# Reading a Helical Binder Against eL30, One Mutation at a Time

Our target is eL30, a protein of the large ribosomal subunit in eukaryotes. Its sequence:
MVATKKTKKSLESINSRLQLVMKSGKYVLGYKQTLKMIRHGKVKLVILANNCPALRKSEVEYYAMLAKTGVHHYSGNNIELGTACGKYYRVCTLAIIDPGDSDIIRNMPEQTGEK

The starting design is a 77-residue minibinder:
GDDDDDDDDDDVARFRRLAKRLIRFARRLARERGEDEDEYVRRIMRAFYRFFRRRLPRHLPPGVDEEFFEEVIREVQ

In silico complex, binder last:
Amino acid sequence: MVATKKTKKSLESINSRLQLVMKSGKYVLGYKQTLKMIRHGKVKLVILANNCPALRKSEVEYYAMLAKTGVHHYSGNNIELGTACGKYYRVCTLAIIDPGDSDIIRNMPEQTGEK
Amino acid sequence: GDDDDDDDDDDVARFRRLAKRLIRFARRLARERGEDEDEYVRRIMRAFYRFFRRRLPRHLPPGVDEEFFEEVIREVQ
Repeated sequence: MVATKKTKKSLESINSRLQLVMKSGKYVLGYKQTLKMIRHGKVKLVILANNCPALRKSEVEYYAMLAKTGVHHYSGNNIELGTACGKYYRVCTLAIIDPGDSDIIRNMPEQTGEK
Repeated sequence: GDDDDDDDDDDVARFRRLAKRLIRFARRLARERGEDEDEYVRRIMRAFYRFFRRRLPRHLPPGVDEEFFEEVIREVQ
């Protein structure tokens, strides 16, 4: 991972929490699977890479808003997010269904609508 | 339609598919939340158009406006 500036420490923190989700939780990767899971009401948090295509990003955000699901805009690109997920491929969008042992949900606010 | 695969504007067809999915989701939400389906769906789709136009006006092909979304609502009903 190459974070070049002041976001490096913050990115390392979320990456560790993501790795724990990958080990102990439930998730889906990819735009279509993320929308599908949001529609079924199974998603606790959505994470979007910073280079997610604009149309895709806006659609996911609107779905998440309707479903009252939190969205986190990851500071890294889809290569960095894929690596953080322990994958050998780029990940643009992912949805966390069950964080497992990770505290990633507690440290990422849910979408507001319910507060 | 069915015979449009050869020479259709991919962007308009993409928005039609996106709209149909969103309308179906909005109907499910309306039922779950005790909202009038027709009123709720129209409100959600109108808000979506405004949300998208504001954020991504350059991604709206000429045929995708409020009337387009109204047509798609009628198609799915």

How does it sit? Two binder helices lie against helical parts of the target. From helix 1, the binder's Leu22, Phe25 and Leu29 reach a greasy patch around the target's Tyr62, Tyr63 and Leu66, while Arg21 forms a salt bridge with the target's Glu59. From helix 2, Ile44 and Phe48 rest on Tyr62, Phe51 and Phe52 lie near Ser58, and Arg55 pairs with Glu61.

Every structure and outcome here is computed; none has been tested at the bench. Each step alters the current lead, and its mutations are kept only if the result ranks higher.

## Step 1: tyrosine in place of Leu18, alanine in place of Leu22

Leu18 lies against the target's Glu59, and Leu22 against Tyr62 and Tyr63. What happens when one side chain grows and the other shrinks?

Result: the pair is expected to reduce affinity greatly, and the lead stays. The model finds no reliable placement, so new contacts cannot be read. Alanine may simply be too small to cover the two tyrosines.

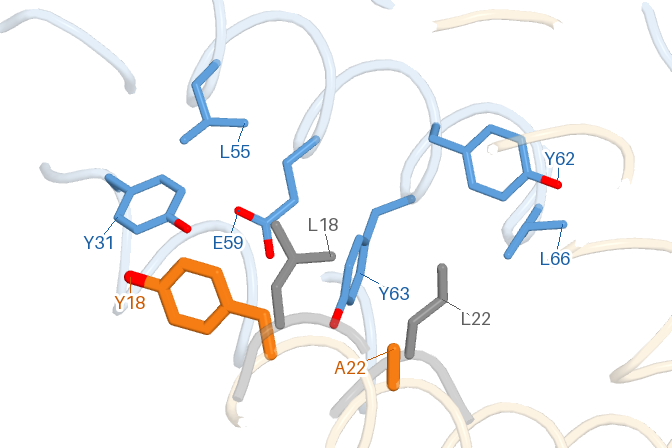
Tyrosine at 18 and alanine at 22 (orange) over the old leucines (gray), laid onto the earlier pose, with the target's Glu59, Tyr62 and Tyr63 in blue. Throughout, dashed lines are the polar contacts of just the one model drawn; the description keeps to bonds found in a majority of the models.

## Step 2: phenylalanine in place of Arg21, arginine in place of Ala47

Arg21 pairs with Glu59, though the target's like-charged Arg39 is close. Ala47 only grazes Tyr62. Can an aromatic ring replace the charge?

Result: this version is much less likely to bind, by the model, and is dropped. Its docking is unresolved. Phenylalanine cannot form the salt bridge with Glu59, a plausible part of the loss.

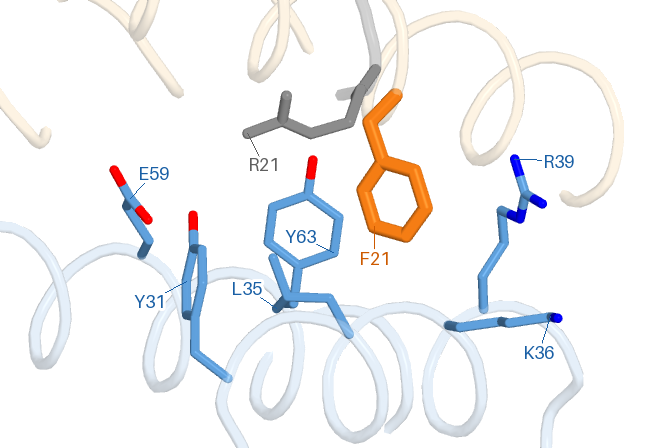
Phenylalanine in place of Arg21, with the target's Arg39, Glu59 and Tyr63.

## Step 3: tyrosine in place of Phe15, isoleucine in place of Arg21, tyrosine in place of Phe25, valine in place of Ala47

Phe15 brushes the target's Leu55; Phe25 covers Arg39, Tyr63 and Leu66. Arg21 and Ala47 are as before. Do two added hydroxyls and two greasy side chains help?

Result: far inferior by the score, so the lead is unchanged. No dependable interface emerges. Isoleucine, like phenylalanine, lacks the charge to pair with Glu59, but four mutations together hide their separate effects.

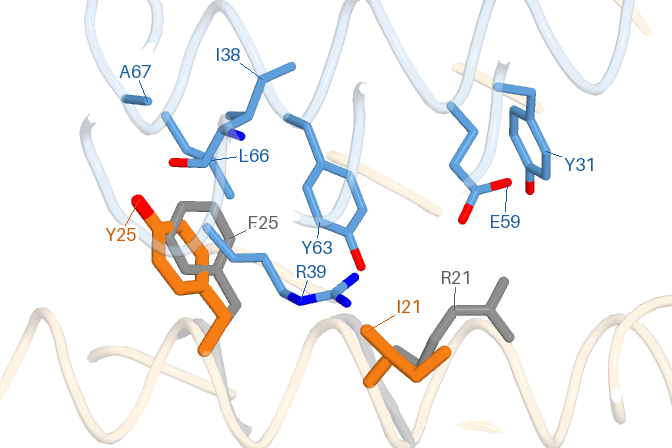
Isoleucine at 21 and tyrosine at 25, laid onto the earlier pose, near the target's Arg39, Glu59, Tyr63 and Leu66.

## Step 4: isoleucine in place of Arg21, aspartate in place of Leu22, methionine in place of Phe25, valine in place of Phe48

Phe48 rests on Tyr62, and its backbone hydrogen-bonds to that residue. The other three hold the helix 1 contacts already described. How much change can this surface absorb?

Result: the model expects a large loss of affinity, and nothing is carried forward. The binder has no settled position. Aspartate puts a charge where leucine met two aromatic residues, probably a poor exchange.

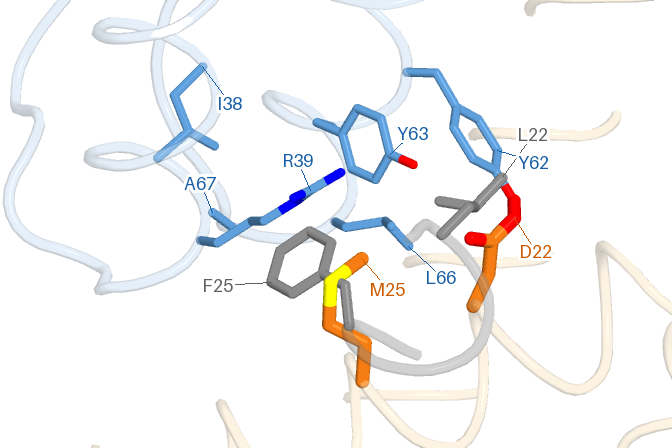
Aspartate at 22 and methionine at 25, beside the target's Arg39, Tyr62, Tyr63 and Leu66.

## Step 5: glutamine in place of Phe51, tyrosine in place of Phe52, glutamine in place of Arg55

Phe51 touches the target's Ser58 and Tyr62, Phe52 touches Leu55 and Ser58, and Arg55 pairs with Glu61. Would a more polar helix 2 suit this side?

Result: binding is much less likely, by the model; the lead stands. The predicted complex is too uncertain to interpret. Neutral glutamine cannot replace Arg55's salt bridge, which may contribute.

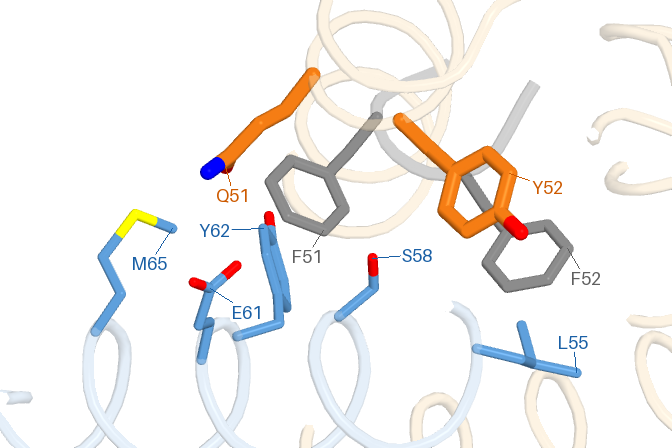
Glutamine at 51 and tyrosine at 52, near the target's Leu55, Ser58 and Tyr62.

## Step 6: valine in place of Leu22, tyrosine in place of Phe51

Leu22 meets Tyr62 and Tyr63; Phe51 meets Ser58 and Tyr62. Are these changes gentle enough?

Result: no, the combination is far inferior by the score and is set aside. Its contacts cannot be trusted. Tyrosine's added polar hydroxyl may fit poorly at 51, though valine's share is unknown.

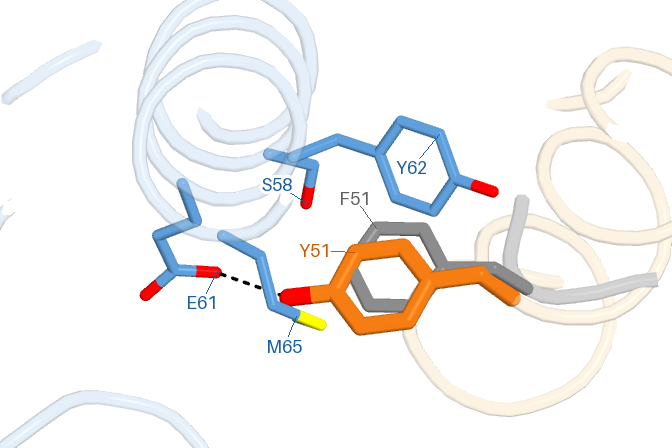
Tyrosine in place of Phe51, with the target's Ser58, Glu61 and Tyr62.

## Step 7: alanine in place of Leu22, leucine in place of Arg33, valine in place of Leu56

Arg33's side chain hydrogen-bonds to the backbone of the target's Leu66, and Leu56 touches Ala54. Can greasy contact replace that hydrogen bond?

Result: affinity is expected to fall sharply, leaving the lead in place. The model gives no firm docking. Leucine's side chain cannot make Arg33's hydrogen bond, one likely cost among three changes.

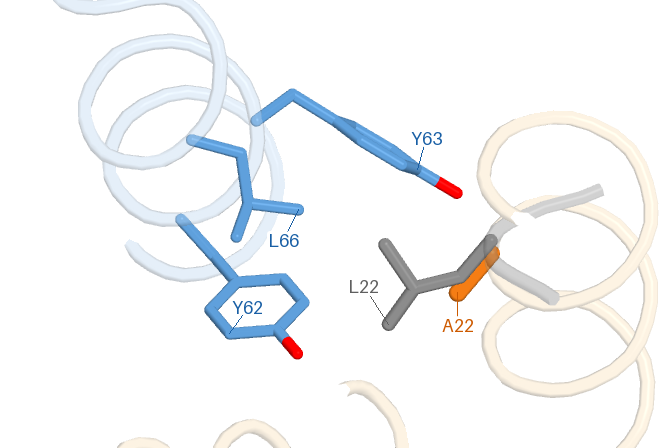
Alanine in place of Leu22, beside the target's Tyr62, Tyr63 and Leu66.

## Step 8: lysine in place of Arg21, methionine in place of Leu22, tyrosine in place of Ile44

Ile44 touches Tyr62 and Leu66, with a backbone hydrogen bond to Tyr62. Lysine keeps Arg21's positive charge. Is that enough?

Result: the design is much less likely to bind, by the model, and is not kept. Where it would sit is unclear. Tyrosine is bulkier than isoleucine and may crowd position 44.

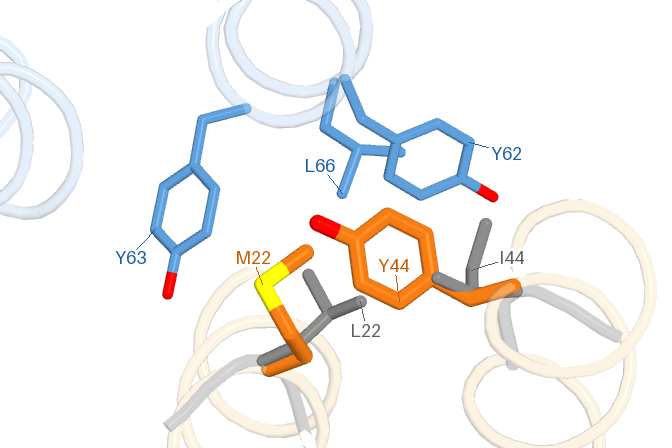
Methionine at 22 and tyrosine at 44, laid onto the earlier pose, near the target's Tyr62, Tyr63 and Leu66.

## Step 9: asparagine in place of Arg21, aspartate in place of Phe25, glutamine in place of Leu29

Phe25 covers Arg39, Tyr63 and Leu66, while Leu29 also lies on Leu66. Can polar side chains take over?

Result: far inferior by the score; the lead remains. No stable arrangement is predicted. Aspartate and glutamine probably give up too much greasy contact around Leu66.

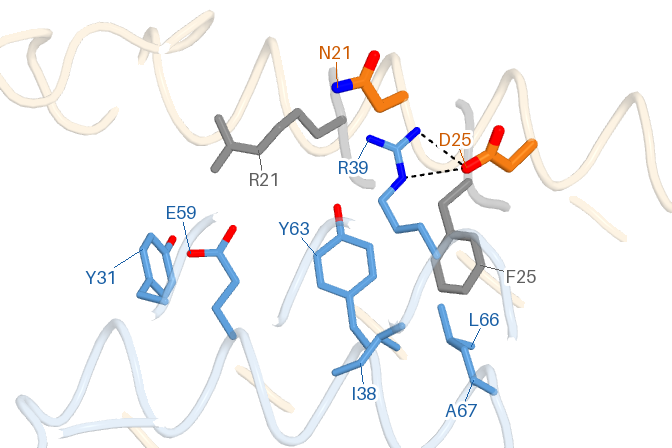
Asparagine at 21 and aspartate at 25, with the target's Arg39, Glu59, Tyr63 and Leu66.

## Step 10: leucine in place of Asp11, glycine in place of Ala47

Asp11 has no lasting target contact, and Ala47 only grazes Tyr62. Can such quiet positions matter?

Result: the pair is expected to enhance affinity and becomes the current lead. Leu11 still has no steady contact, and Gly47 still grazes Tyr62. The contacts do not explain the gain.

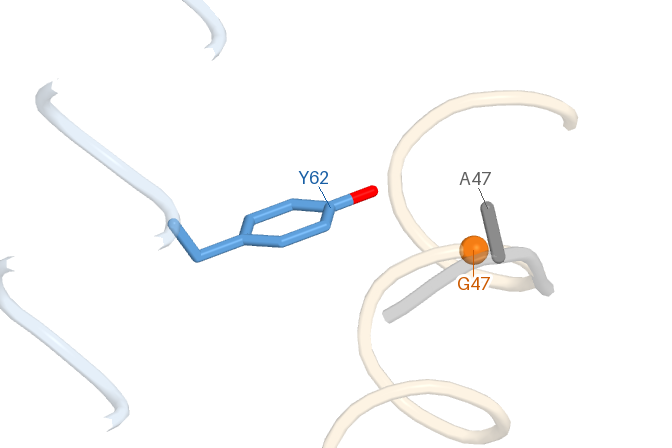
Glycine in place of Ala47, beside the target's Tyr62.

## Step 11: lysine in place of Arg28, phenylalanine in place of Leu29, valine in place of Phe48, leucine in place of Phe52

Arg28's side chain hydrogen-bonds to the backbone of Arg39. Leu29 lies on Leu66, Phe48 on Tyr62, and Phe52 on Leu55 and Ser58. Does reshuffling size help?

Result: a large drop in predicted affinity, so all four are discarded. The interface is left undefined. Valine is much smaller than phenylalanine and may cover Tyr62 less well.

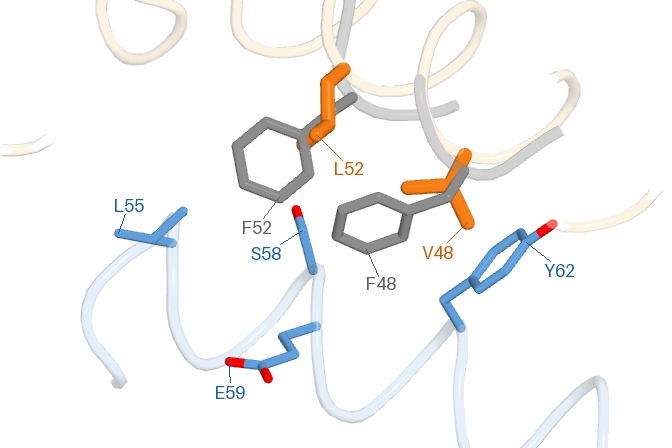
Valine at 48 and leucine at 52, laid onto the earlier pose, near the target's Leu55, Ser58 and Tyr62.

## Step 12: histidine in place of Asp4, tyrosine in place of Leu18, asparagine in place of Ile44, tryptophan in place of Phe48

Asp4 lies against the target's Tyr31, Leu18 against Glu59, and Ile44 and Phe48 against Tyr62. Could larger rings make up for a polar residue at 44?

Result: by the model, this is much less likely to bind, and the lead holds. Its pose is not credible enough to read. Polar asparagine is probably a weak substitute for isoleucine beside Leu66.

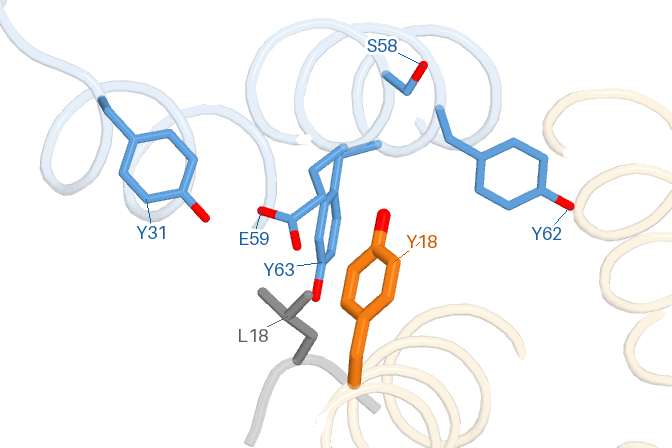
Tyrosine in place of Leu18, with the target's Glu59, Tyr62 and Tyr63.

## Step 13: tryptophan in place of Asp2, isoleucine in place of Leu22

Asp2 grazes the target's Tyr31 and Arg56; Leu22 meets Tyr62 and Tyr63. What does a change of shape at 22 do?

Result: inferior by the score, though not drastically, and not adopted. Ile22 keeps both tyrosines, while Trp2 has no steady contact. Arg21 even gains a backbone hydrogen bond to Tyr63, so the contacts leave the decline unexplained.

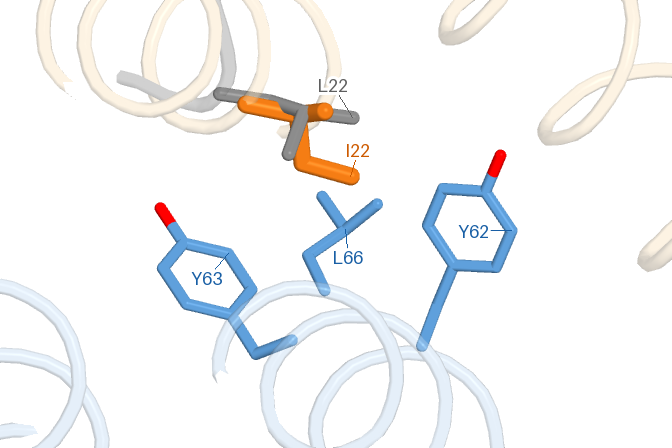
Isoleucine in place of Leu22, near the target's Tyr62, Tyr63 and Leu66.

## Step 14: tyrosine in place of Phe25, glutamate in place of Arg28, leucine in place of Phe48, lysine in place of Arg58

Phe25 now covers Ile38, Arg39, Tyr63 and Leu66. Arg28 bonds to Arg39's backbone, Phe48 lies on Tyr62, and Arg58 touches nothing steadily. What if the charge facing Arg39 is reversed?

Result: the set is more likely to bind, by the model, and becomes the current lead. Glu28 forms a salt bridge with Arg39, an attraction of opposite charges that may help. Tyr25 loses Ile38 but keeps its other contacts, and Leu48 keeps Tyr62.

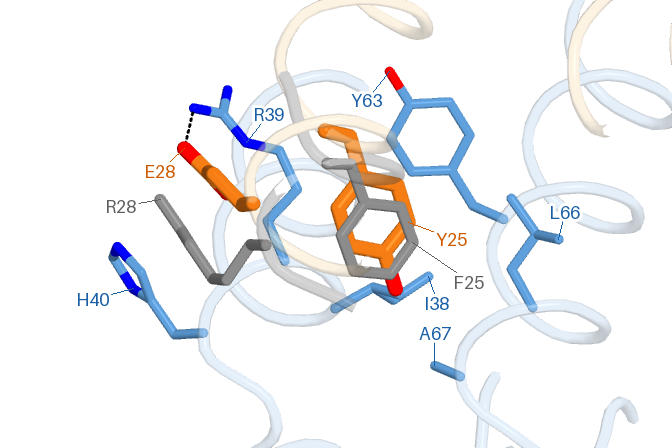
Tyrosine at 25 and glutamate at 28, with the target's Ile38, Arg39, Tyr63 and Leu66.

## Step 15: phenylalanine in place of Leu18, isoleucine in place of Leu22, phenylalanine in place of Tyr25, alanine in place of Gly47

Leu18 touches Leu55 and Glu59, Leu22 the two tyrosines, Tyr25 Arg39, Tyr63 and Leu66, and Gly47 grazes Tyr62. Do two reversals and two new side chains add up?

Result: affinity is expected to be reduced, and the lead stays. Phe25 and Ile22 gain contacts, but Phe18 loses Leu55. Arg21 also loses its links to Tyr31 and Glu59, which may outweigh the gains.

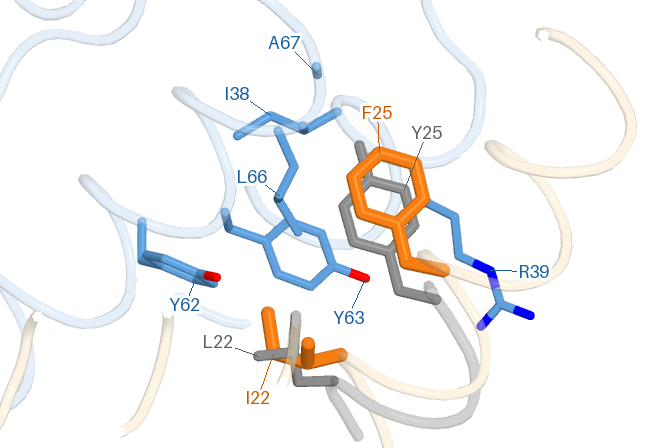
Isoleucine at 22 and phenylalanine at 25, near the target's Ile38, Tyr62, Tyr63 and Leu66.

## Step 16: tyrosine in place of Phe15, valine in place of Leu22, methionine in place of Phe52

Phe15 lies on Leu55, Leu22 on Tyr62 and Tyr63, and Phe52 on Leu55 and Ser58. Can all three change without losing their partners?

Result: superior by the score, and the new current lead. All three keep their partners. Arg14 gains Leu55, Tyr25 regains Ile38, and Arg21 adds a backbone hydrogen bond to Tyr63; these additions may help, but no single mutation earns the credit.

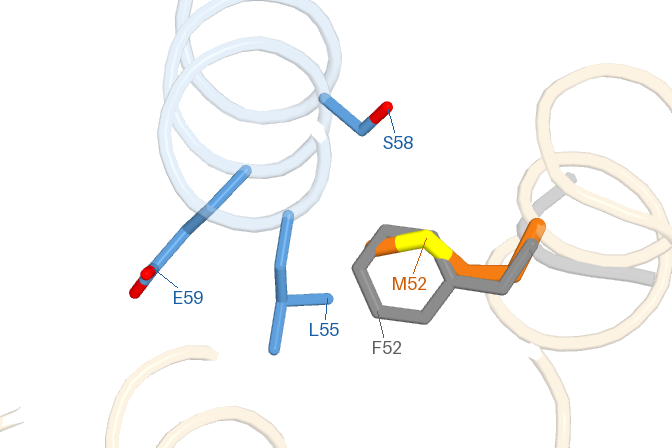
Methionine in place of Phe52, with the target's Leu55, Ser58 and Glu59.

## Step 17: lysine in place of Tyr15, isoleucine in place of Leu29, tyrosine in place of Phe51

Tyr15 lies on Leu55, Leu29 on Leu66, and Phe51 on Ser58, Glu61 and Tyr62. Does the improved lead tolerate these?

Result: predicted affinity falls heavily, and the lead is retained. The docked position is lost to uncertainty. Lysine brings a charge to greasy Leu55, a possible cost alongside the other two changes.

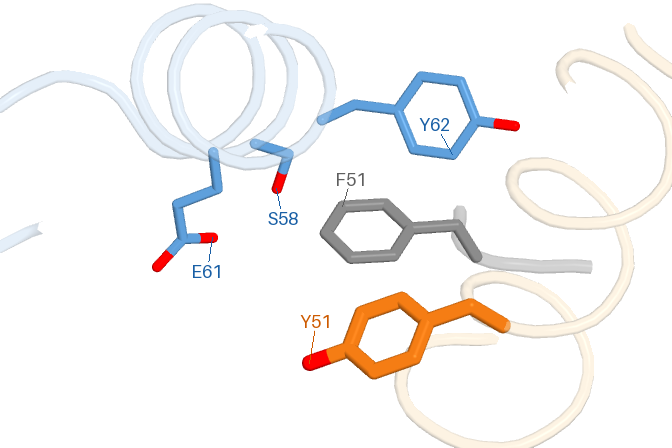
Tyrosine in place of Phe51, laid onto the earlier pose, near the target's Ser58, Glu61 and Tyr62.

## Step 18: glutamine in place of Asp3, glutamate in place of Tyr25, valine in place of Leu48

Asp3 has no steady contact. Tyr25 touches Ile38, Arg39, Tyr63 and Leu66; Leu48 touches Tyr62. Could an acid at 25 exploit nearby Arg39?

Result: the model rates binding much less likely, and the changes are rejected. It offers no sure contacts. Glutamate's charge probably sits poorly beside Ile38 and Leu66, even with Arg39 near.

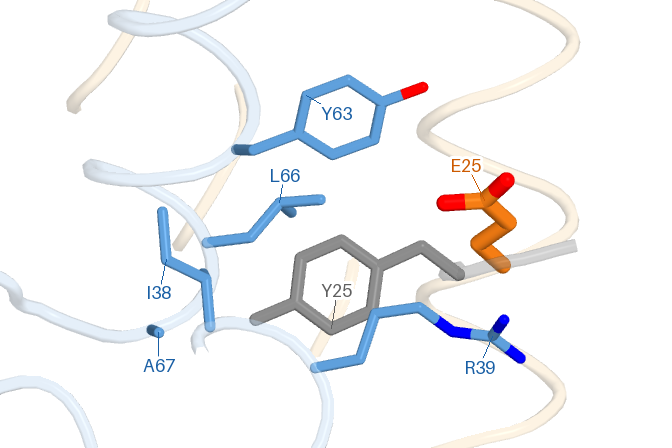
Glutamate in place of Tyr25, with the target's Ile38, Arg39, Tyr63 and Leu66.

## Step 19: tyrosine in place of Asp3, tyrosine in place of Arg14, leucine in place of Val22, methionine in place of Leu29

Arg14 lies on Leu55, Val22 on Tyr62 and Tyr63, and Leu29 on Leu66; Asp3 is idle. Can new side chains improve on these?

Result: far inferior by the score, so the lead survives. Yet the contacts are readable: Tyr14 adds a hydrogen bond to Glu59, and Leu22 and Met29 keep their partners. Elsewhere, Arg33 loses its hydrogen bond to Leu66's backbone and Arg21 its backbone bond to Tyr63, which may explain part of the fall.

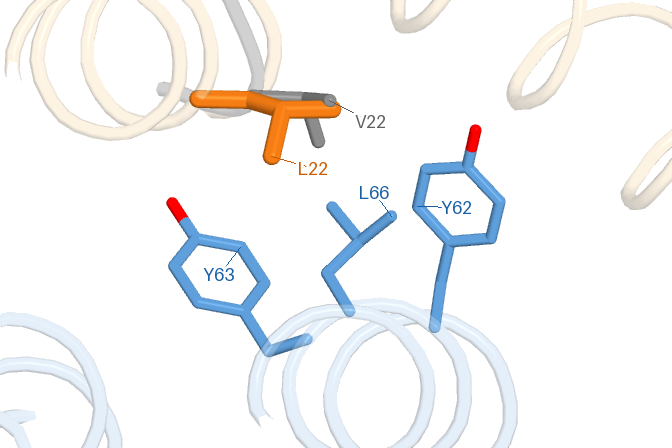
Leucine in place of Val22, beside the target's Tyr62, Tyr63 and Leu66.

## The final design

The lead from step 16 is the overall best, predicted to be far superior to the starting design:
GDDDDDDDDDLVARYRRLAKRVIRYARELARERGEDEDEYVRRIMRGLYRFMRRRLPKHLPPGVDEEFFEEVIREVQ

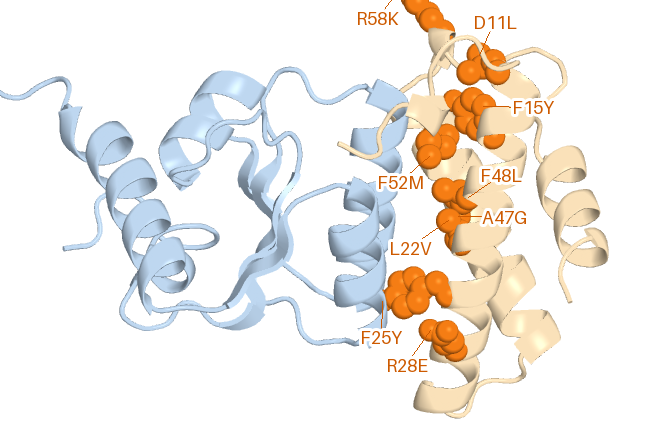
The whole complex, with the target pale blue, the binder pale orange, and side chains that differ from the start as orange spheres.

## What this target wants from a binder

The predictions favor a greasy center with charges placed around it. Facing Tyr62, Tyr63 and Leu66, position 22 suits a mid-sized greasy side chain: valine is in the best design, but it also appears in a failed pair, so context matters. Position 25 favors an aromatic residue, and both acids tried there accompany large losses. Leucine at 29 and isoleucine at 44 outlast every combination that replaces them.

On helix 2, leucine serves at 48, while valine there always accompanies a steep decline. Phenylalanine at 51 is worth keeping, and methionine works at 52 within the best design.

Among the charges, keep Arg21 for Glu59 and Arg55 for Glu61, and place glutamate at 28 to meet Arg39. Arg33 is worth keeping for its hydrogen bond to Leu66's backbone. Avoid burying charge against the greasy patch or removing these charged partners. Because nearly every step mixes several mutations, treat these as leanings, not as proven effects of single residues.